Engineer: What surface of the target, a bacterial cAMP-binding protein, does this minibinder cover?

Target: MNLLDLFSRSDDVQEFAPGTSIFEQGAPGNVMYVVLSGEAEVRVNGRLIDAVRPGELLGEMALIDVHQRSATAVAKTHCRLAPVDEKRFLFMVQQTPFFSLHVMRVLAERLRRMNAHLAANLHKESPVEIGTNARASQGNLAHPTDNLLAM

Starting binder: SNKRRKIMVKIFIILMRILYKRQQVLQNLILIQEAEEEEHKEKHGKHKKKHGKKSVEEEEIEIKKLKKEIQQTRKELVKDRLELDRLVREFAQ

Here is the predicted structure of the unmutated complex.
């Protein structure tokens, strides 16, 4: 079972035509989306950071930390999205254990893709490569719970 | 129990915040790499200025800002990890 299975019968579906903005970086936001069909691009400061496909998430940051969009999401193709507000999110976390597992899996895979992107760019740039880009990993070794978060 | 379930929800939320902040650090590191590549091209005259907007000085200011943001986010991650540790101990009781 995955997020598509959990949301496949949603009657609260929002549709976005290719090229339209789903949300803009810096704007207020209070829902996340599950991608039911189509593909969306995620951009930060104008840079393409990720592409999200069916079964993946958009805009989860608005539920976790701040009610402000940390990125711009644009429909690359026609998209059908299921909105999830804070109440529904918390209800599903409490009542649907597989929801939490799938959310964590999606987020961990996003981190893996971003790590791979960063590592590929290190190979293109060869100066002082070890000392310049080690800061994120150095911080992780200093805390007792770092290994719990290495996923 | 109801108490343990509430602690589990808190643990899930803090884990999501930690993952988000790790994502922010990675995003800023990618942006620093891009800015350093542009700075290198400008110093060697190999790159036509796209849109004509950034000098070497502007790239260096952006890099410094991004590094400061990474440092701040890492401090927040330390606090989040301490909170996670506290919640895990509470759950184990």
């Amino acid at each position: 079972m995955n997020l598509l299975d959990l949301f496949s019968r949603s009657d609260d579906v929002q549709e976005f035509a290719p090229g339209t903005s789903i949300f803009e970086q810096g704007a207020p936001g209070n829902v996340m989306y599950v991608v039911l069909s189509g593909e969306a691009e995620v951009r930060v400061n104008g840079r393409l950071i990720d592409a999200v496909r069916p079964g993946e998430l958009l805009g989860e940051m608005a539920l976790i930390d701040v009610h402000q969009r940390s990125a711009t999401a644009v429909a690359k193709t026609h998209c059908r999205l299921a909105p999830v507000d804070e109440k529904r999110f918390l209800f599903m976390v409490q009542q649907t254990p597989f929801f939490s597992l799938h959310v964590m899996r999606v987020l961990a895979e996003r981190l893996r893709r971003m790590n791979a992107h960063l590592a590929a760019n290190l190979h293109k740039e060869s100066p002082v490569e070890i000392g310049t880009n080690a800061r994120a990993s150095q911080g992780n070794l200093a805390h007792p719970t770092d290994n719990l978060l290495a996923m | 129990s109801n108490k343990r379930r509430k602690i589990m929800v808190k643990i899930f939320i803090i884990l999501m915040r930690i993952l988000y902040k790790r994502q922010q650090v990675l995003q800023n590191l990618i942006l620093i790499q891009e800015a350093e590549e542009e700075e290198h091209k400008e110093k060697h005259g190999k790159h036509k200025k796209k849109h004509g907007k950034k000098s070497v000085e502007e790239e260096e200011i952006e890099i410094k800002k991004l590094k400061k943001e990474i440092q701040q986010t890492r401090k927040e991650l330390v606090k989040d990890r301490l909170e996670l540790d506290r919640l895990v101990r509470e759950f184990a009781q």

Analyst: Mainly a helical face, including target Val93, Met104, Leu107, Met114 and Leu118, with Arg47 on a neighboring strand. The binder's first helix lies along it. All structures and binding effects here are computed, not measured.

Engineer: With Arg5His, Leu26Gln and Ser55Arg, does the binder hold on as well as before?

Analyst: No, it is predicted to hold far less well. Binder Leu26 originally rests against target Met114 and Asn115, while the other two positions contribute little contact. The variant has no reliable pose, so the cause is unclear.

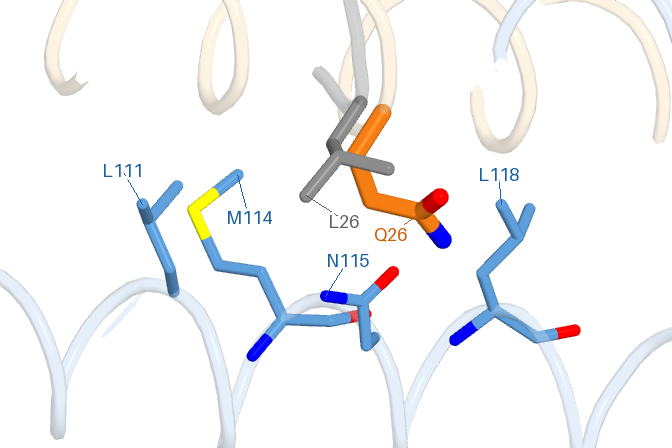
Leu26Gln is overlaid on the earlier pose near target Met114 and Asn115, with the old side chain gray, the new orange and target residues blue. Here and below, any dashes link polar atoms that lie close in one sampled model; the text counts only contacts that most of the models share.

Engineer: Does the Gln27His, Arg74Gln variant bind more or less avidly than the parent sequence?

Analyst: Less avidly, by prediction. Binder Gln27 lies against target Met114, and Arg74 only grazes the target. A rigid ring may fit poorly at 27, but no dependable pose confirms that.

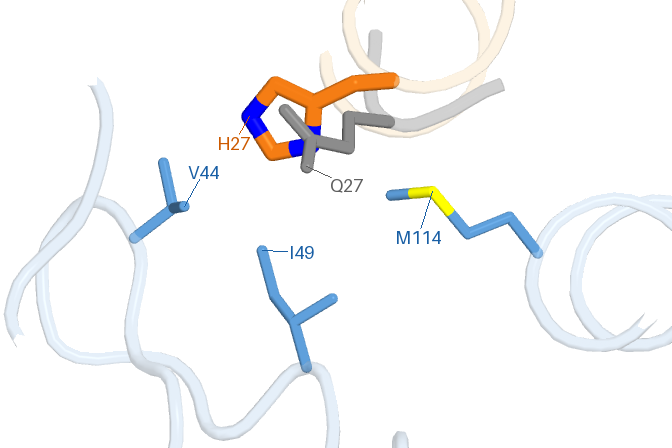
Gln27His is shown with target Val44, Ile49 and Met114.

Engineer: Do Phe12Leu, Lys49Ser and Arg81Gln help or harm?

Analyst: They harm predicted binding greatly, leaving the pose uncertain. In the parent sequence, Phe12 nestles among target Phe89, Val93 and Met104, Arg81 pairs with target Asp146, and Lys49 has no steady partner. Either of the first two interactions might be missed.

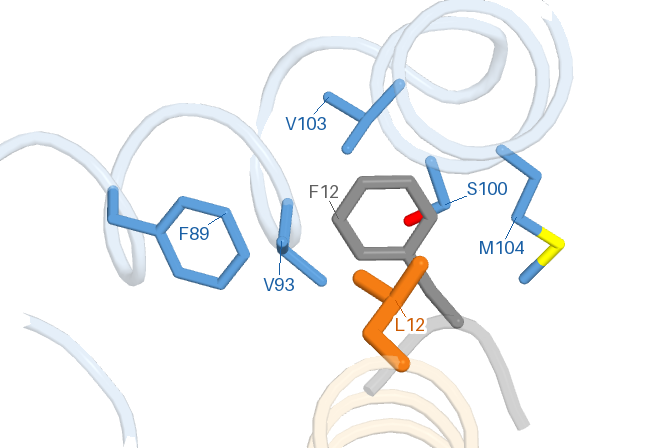
Phe12Leu is shown with target Phe89, Val93 and Met104.

Engineer: Would Ile30Val alone lose grip?

Analyst: Yes, its modelled grip loosens. Isoleucine reaches target Arg47, His117 and Leu118, whereas valine, a carbon smaller, keeps only His117. Binder Leu19, Gln23 and Leu31 also lose contacts, suggesting that the bulk helps seat this helix.

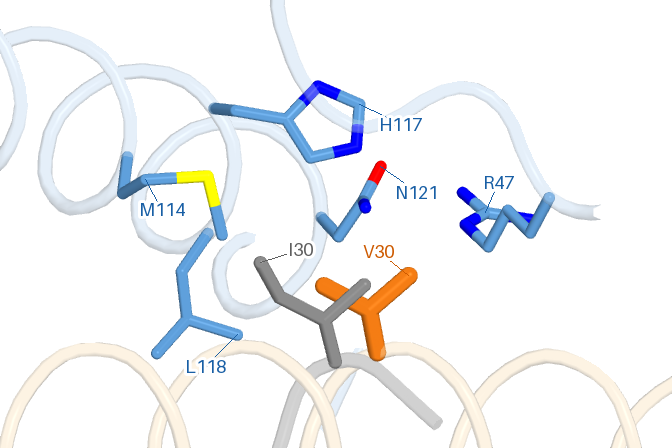
Ile30Val is shown with target Arg47, His117 and Leu118.

Engineer: How does binding shift with Glu34Ala and Ser55Arg?

Analyst: It is predicted to strengthen, making this the parent sequence. Alanine gives up the salt bridge to target Arg47 but still touches it, and position 55, on the second helix, has no steady contact before or after. Binder Ile30 gains target Met114 as Gln27 moves to target Val44, so repacking may contribute.

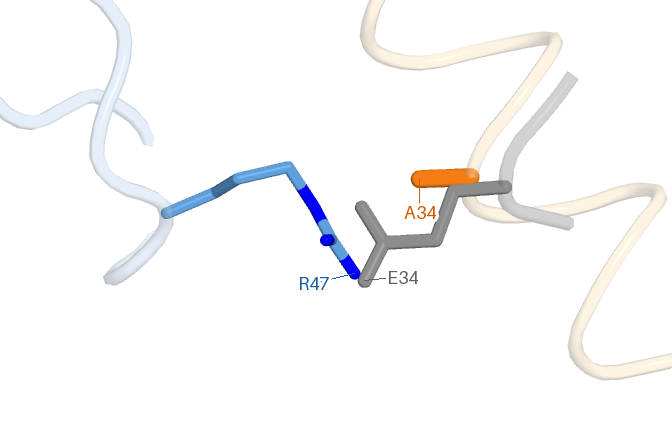
Glu34Ala is shown with target Arg47.

Engineer: Does the hold survive Arg17Lys, Gln23Leu and Glu37Gln?

Analyst: Yes, the predicted hold improves, and all three carry forward. Leu23 trades a hydrogen bond to target Arg110 for broader packing that adds Leu107 and Leu111, a plausible match for this oily patch. Lys17 settles against target Ile64, while Gln37 loses a salt bridge to target Lys124. The pose also shifts, so credit is uncertain.

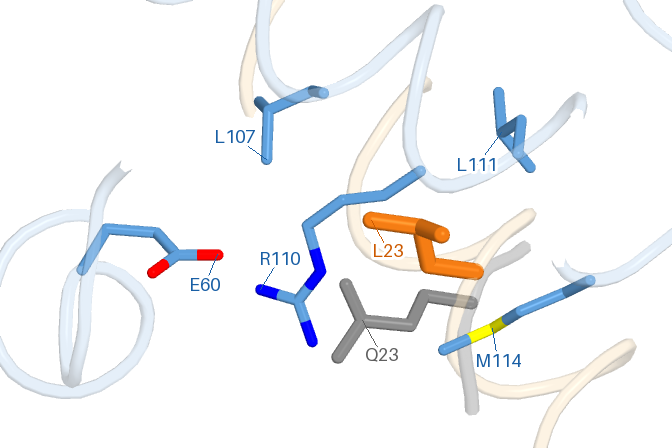
Gln23Leu is shown with target Leu107, Arg110, Leu111 and Met114.

Engineer: Is binding more or less avid with Leu26Lys, Leu31Arg and Ala35Gly?

Analyst: Far less avid in the prediction, with no trustworthy pose. Binder Leu26 covers target Leu111 and Met114, and Leu31 covers target Val44, Arg47 and Ile49. Positive charges may suit these sites poorly, especially beside Arg47, and glycine may destabilize the helix.

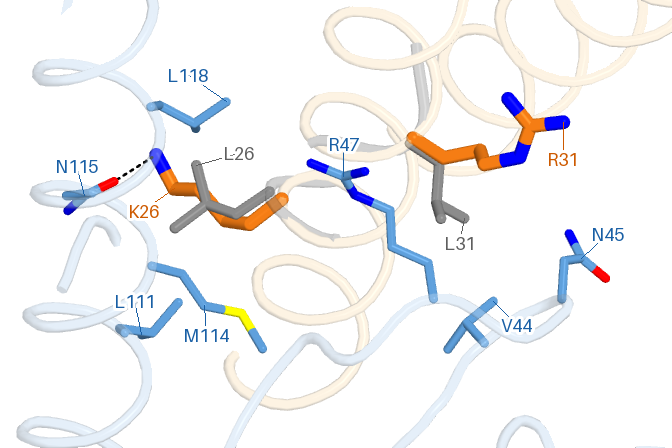
Leu26Lys and Leu31Arg are shown with target Val44, Arg47, Leu111 and Met114.

Engineer: Do Phe12Leu, Ile30Val and Glu59Ile help or harm?

Analyst: They help predicted binding and enter the parent sequence. Position 12 swaps target Met104 for Val93, Val30 keeps target Ile49, His117 and Leu118 but loses Met114, and position 59 stops brushing target Arg47. Binder Glu38 and Glu62 now form salt bridges with that arginine. Since Ile30Val alone hurt earlier, its effect may depend on its surroundings.

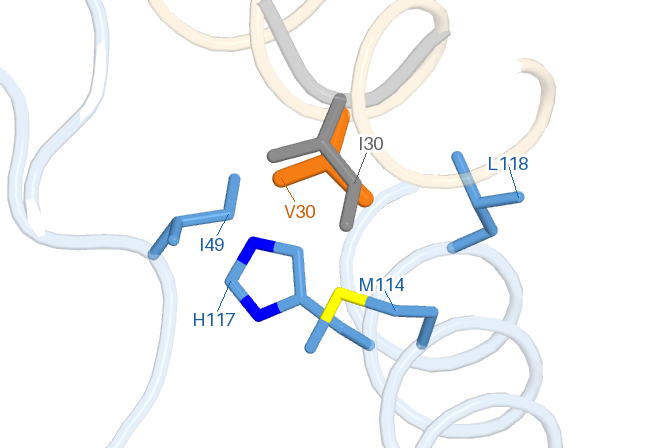
Ile30Val is shown with target Ile49, Met114, His117 and Leu118.

Engineer: Do Val9Ala, Lys17Arg and Glu62Ser loosen the grip?

Analyst: No, the computed grip stays about the same, and the parent sequence stands. Arg17 adds a salt bridge to target Asp65 and a hydrogen bond to the Ile64 backbone. Ala9 loses target Val93, and Ser62 loses target Arg47, so the effects may cancel.

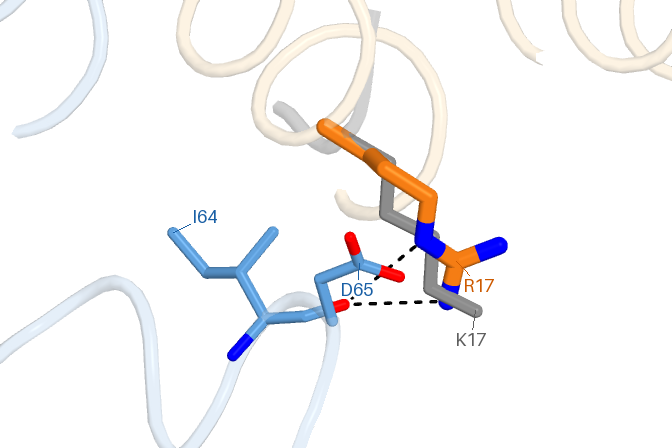
Lys17Arg is shown with target Ile64 and Asp65.

Engineer: How does binding respond to Leu19Met, Leu29Tyr and Leu31Pro?

Analyst: It is expected to weaken sharply. Met19 keeps target Met104 and Leu107 and adds Ala108, and Tyr29 keeps target Leu118. Pro31 is the likeliest culprit, since it loses target Val44 and Ile49 and proline disrupts helical hydrogen bonding.

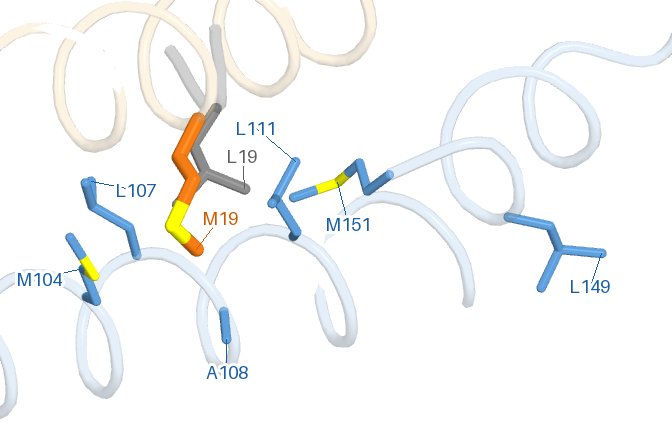
Leu19Met is shown with target Met104, Leu107 and Ala108.

Engineer: Does the Leu26Met, Gln27Asp, Arg81Leu variant hold on as well?

Analyst: No, its predicted hold is much weaker. Met26 retains leucine's contacts, and Leu81 picks up target Leu149. Asp27, however, only skims target Ile49 and Met114, where glutamine packed. A short, charged side chain probably suits that nonpolar spot badly.

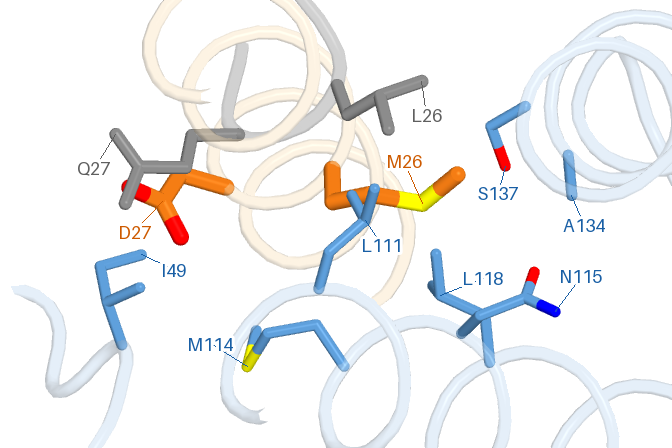
Leu26Met and Gln27Asp are shown with target Ile49, Leu111 and Met114.

Engineer: Do Ala35Gly, Glu38Ser and Leu66Val make binding more or less avid?

Analyst: About equally avid, by prediction, so they are not kept. Positions 35 and 66 remain marginal. Binder positions 38 and 62 both lose their salt bridges to target Arg47, suggesting those are dispensable, though binder Arg55 also moves away from that like charge.

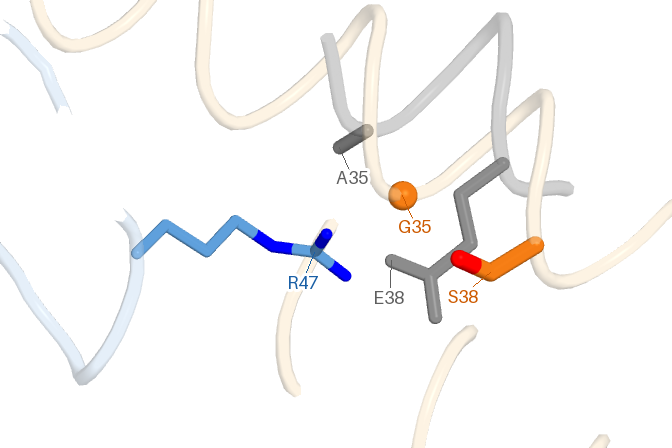
Glu38Ser and Ala35Gly are shown with target Arg47.

Engineer: Do Leu19Asp, Leu31Phe and Arg81Leu help or harm?

Analyst: They harm predicted binding severely, and no convincing pose emerges. Binder Leu19 sits on target Met104 and Leu107, where burying aspartate should be costly. Phenylalanine might also crowd target Val44 and Ile49, while Arg81 has little contact to lose.

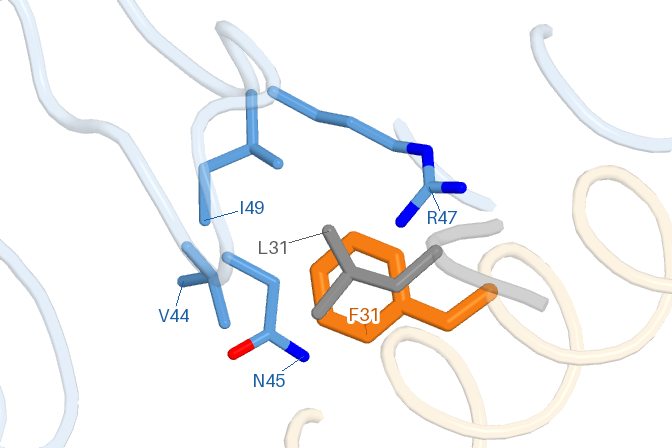
Leu31Phe is shown with target Val44, Arg47 and Ile49.

Engineer: Would Arg22Ile with Gln33Gly lose grip?

Analyst: Yes, the modelled grip loosens greatly. Ile22 touches target Leu111 but abandons arginine's hydrogen bond to the target Leu148 backbone. Gly33 loses packing on target Leu118 and a hydrogen bond to Asn121, and may make the helix floppier.

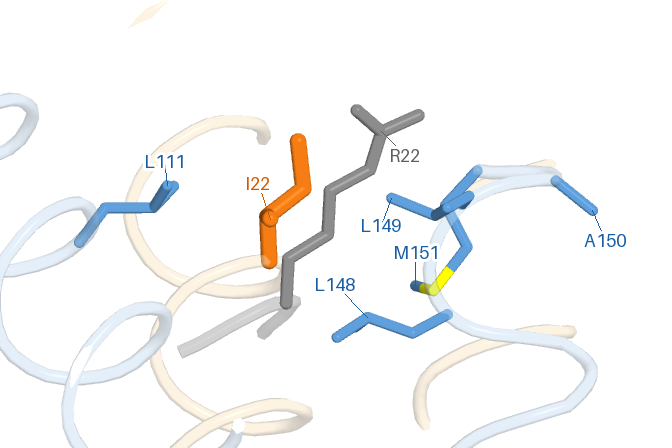
Arg22Ile is shown with target Leu111, Leu148 and Leu149.

Engineer: How does binding shift with Gln24Glu, Leu29Met and Gln37Lys?

Analyst: It is predicted to change little, so the parent sequence stays. Met29 preserves the packing on target Leu118 and adds Leu141. Positions 24 and 37 hardly engage the target in either form, which may explain their tolerance of charge.

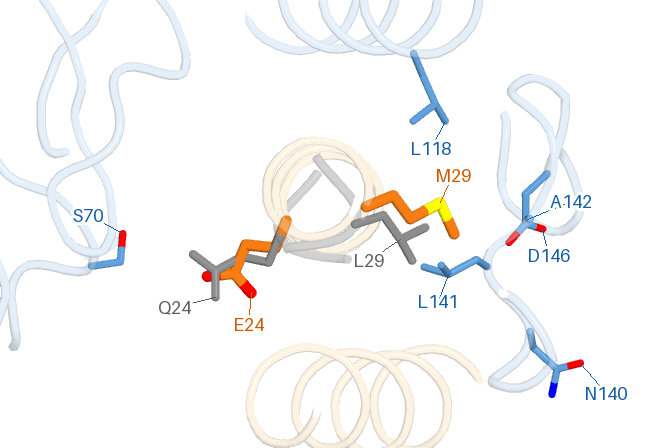
Leu29Met and Gln24Glu are shown with target Ser70, Leu118 and Leu141.

Engineer: Does the hold last with Val9Thr, Arg22Met and Leu26Asn?

Analyst: Yes, it is predicted to be about as good, though the variant is not adopted. Asn26 exchanges packing on target Met114 for a hydrogen bond to Asn115, and Thr9 loses target Val93. Met22 drops its backbone hydrogen bond but packs more widely, which casts suspicion on Gly33 in the earlier loss.

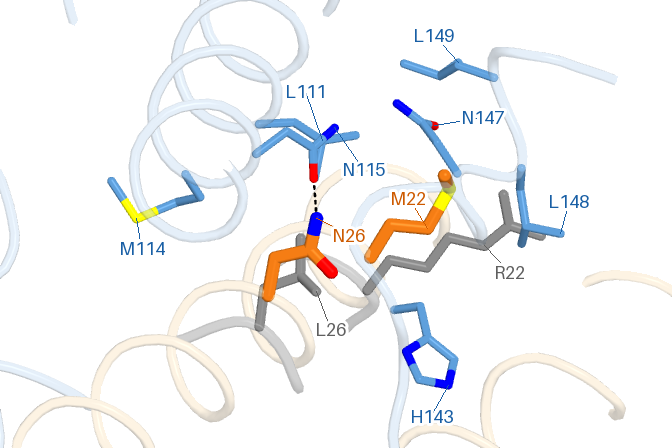
Leu26Asn and Arg22Met are shown with target Leu111, Asn115 and Leu148.

Engineer: Is Leu26Gln alone more or less avid than the parent sequence?

Analyst: More avid in the prediction, and it is kept. Glutamine gives up target Met114 but retains Leu111 and Leu118 while hydrogen bonding to Asn115. Its carbon chain and amide tip seem to match this mixed surface. Its earlier poor showing may reflect the accompanying substitutions or the different background.

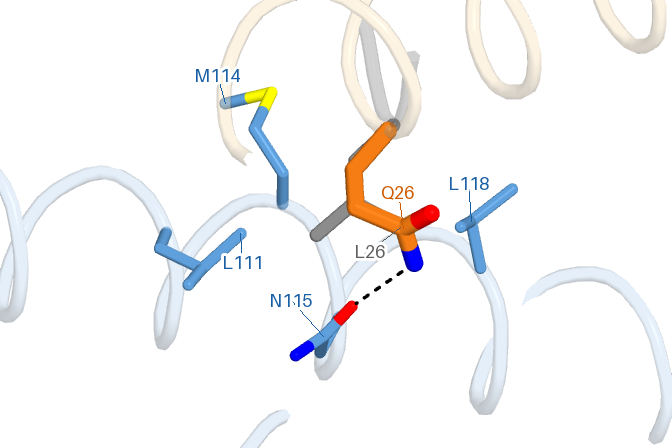
Leu26Gln is shown with target Leu111, Met114, Asn115 and Leu118.

Engineer: Which design is best overall?

Analyst: That one, predicted to bind far better than the start. It carries Phe12Leu, Arg17Lys, Gln23Leu, Leu26Gln, Ile30Val, Glu34Ala, Glu37Gln, Ser55Arg and Glu59Ile.

Final binder: SNKRRKIMVKILIILMKILYKRLQVQQNLVLIQAAEQEEHKEKHGKHKKKHGKKRVEEIEIEIKKLKKEIQQTRKELVKDRLELDRLVREFAQ

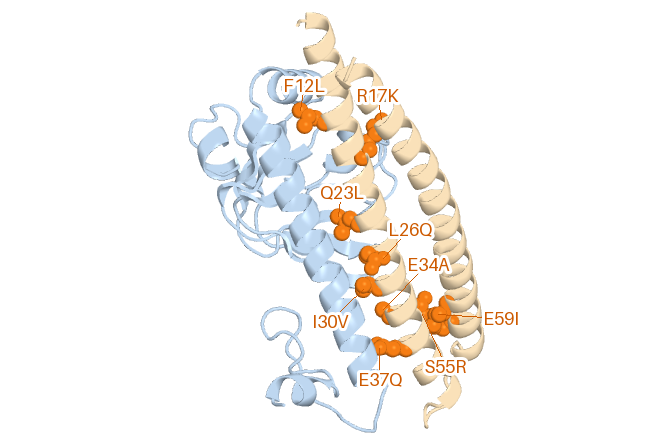
The final complex shows the target in pale blue, the binder in pale orange and the changed side chains as orange spheres.

Engineer: So what does this target want?

Analyst: The predictions favor an unbroken first helix with nonpolar side chains at binder positions 12, 15, 16, 19 and 23, covering the target from Phe89 to Leu111. Aliphatic residues at binder 29, 30 and 31 cover target Leu118, Ile49 and Val44, and binder Tyr20 lies against target Met61. Glutamine suits binder 26 and 33, hydrogen bonding to target Asn115 and Asn121, and binder 27, packing on target Ile49 and Met114. Salt bridges to target Arg47 appear optional.

The predictions disfavor charge at binder 19, 26, 27 and 31, proline at 31 and glycine at 33, though each appears only alongside other substitutions.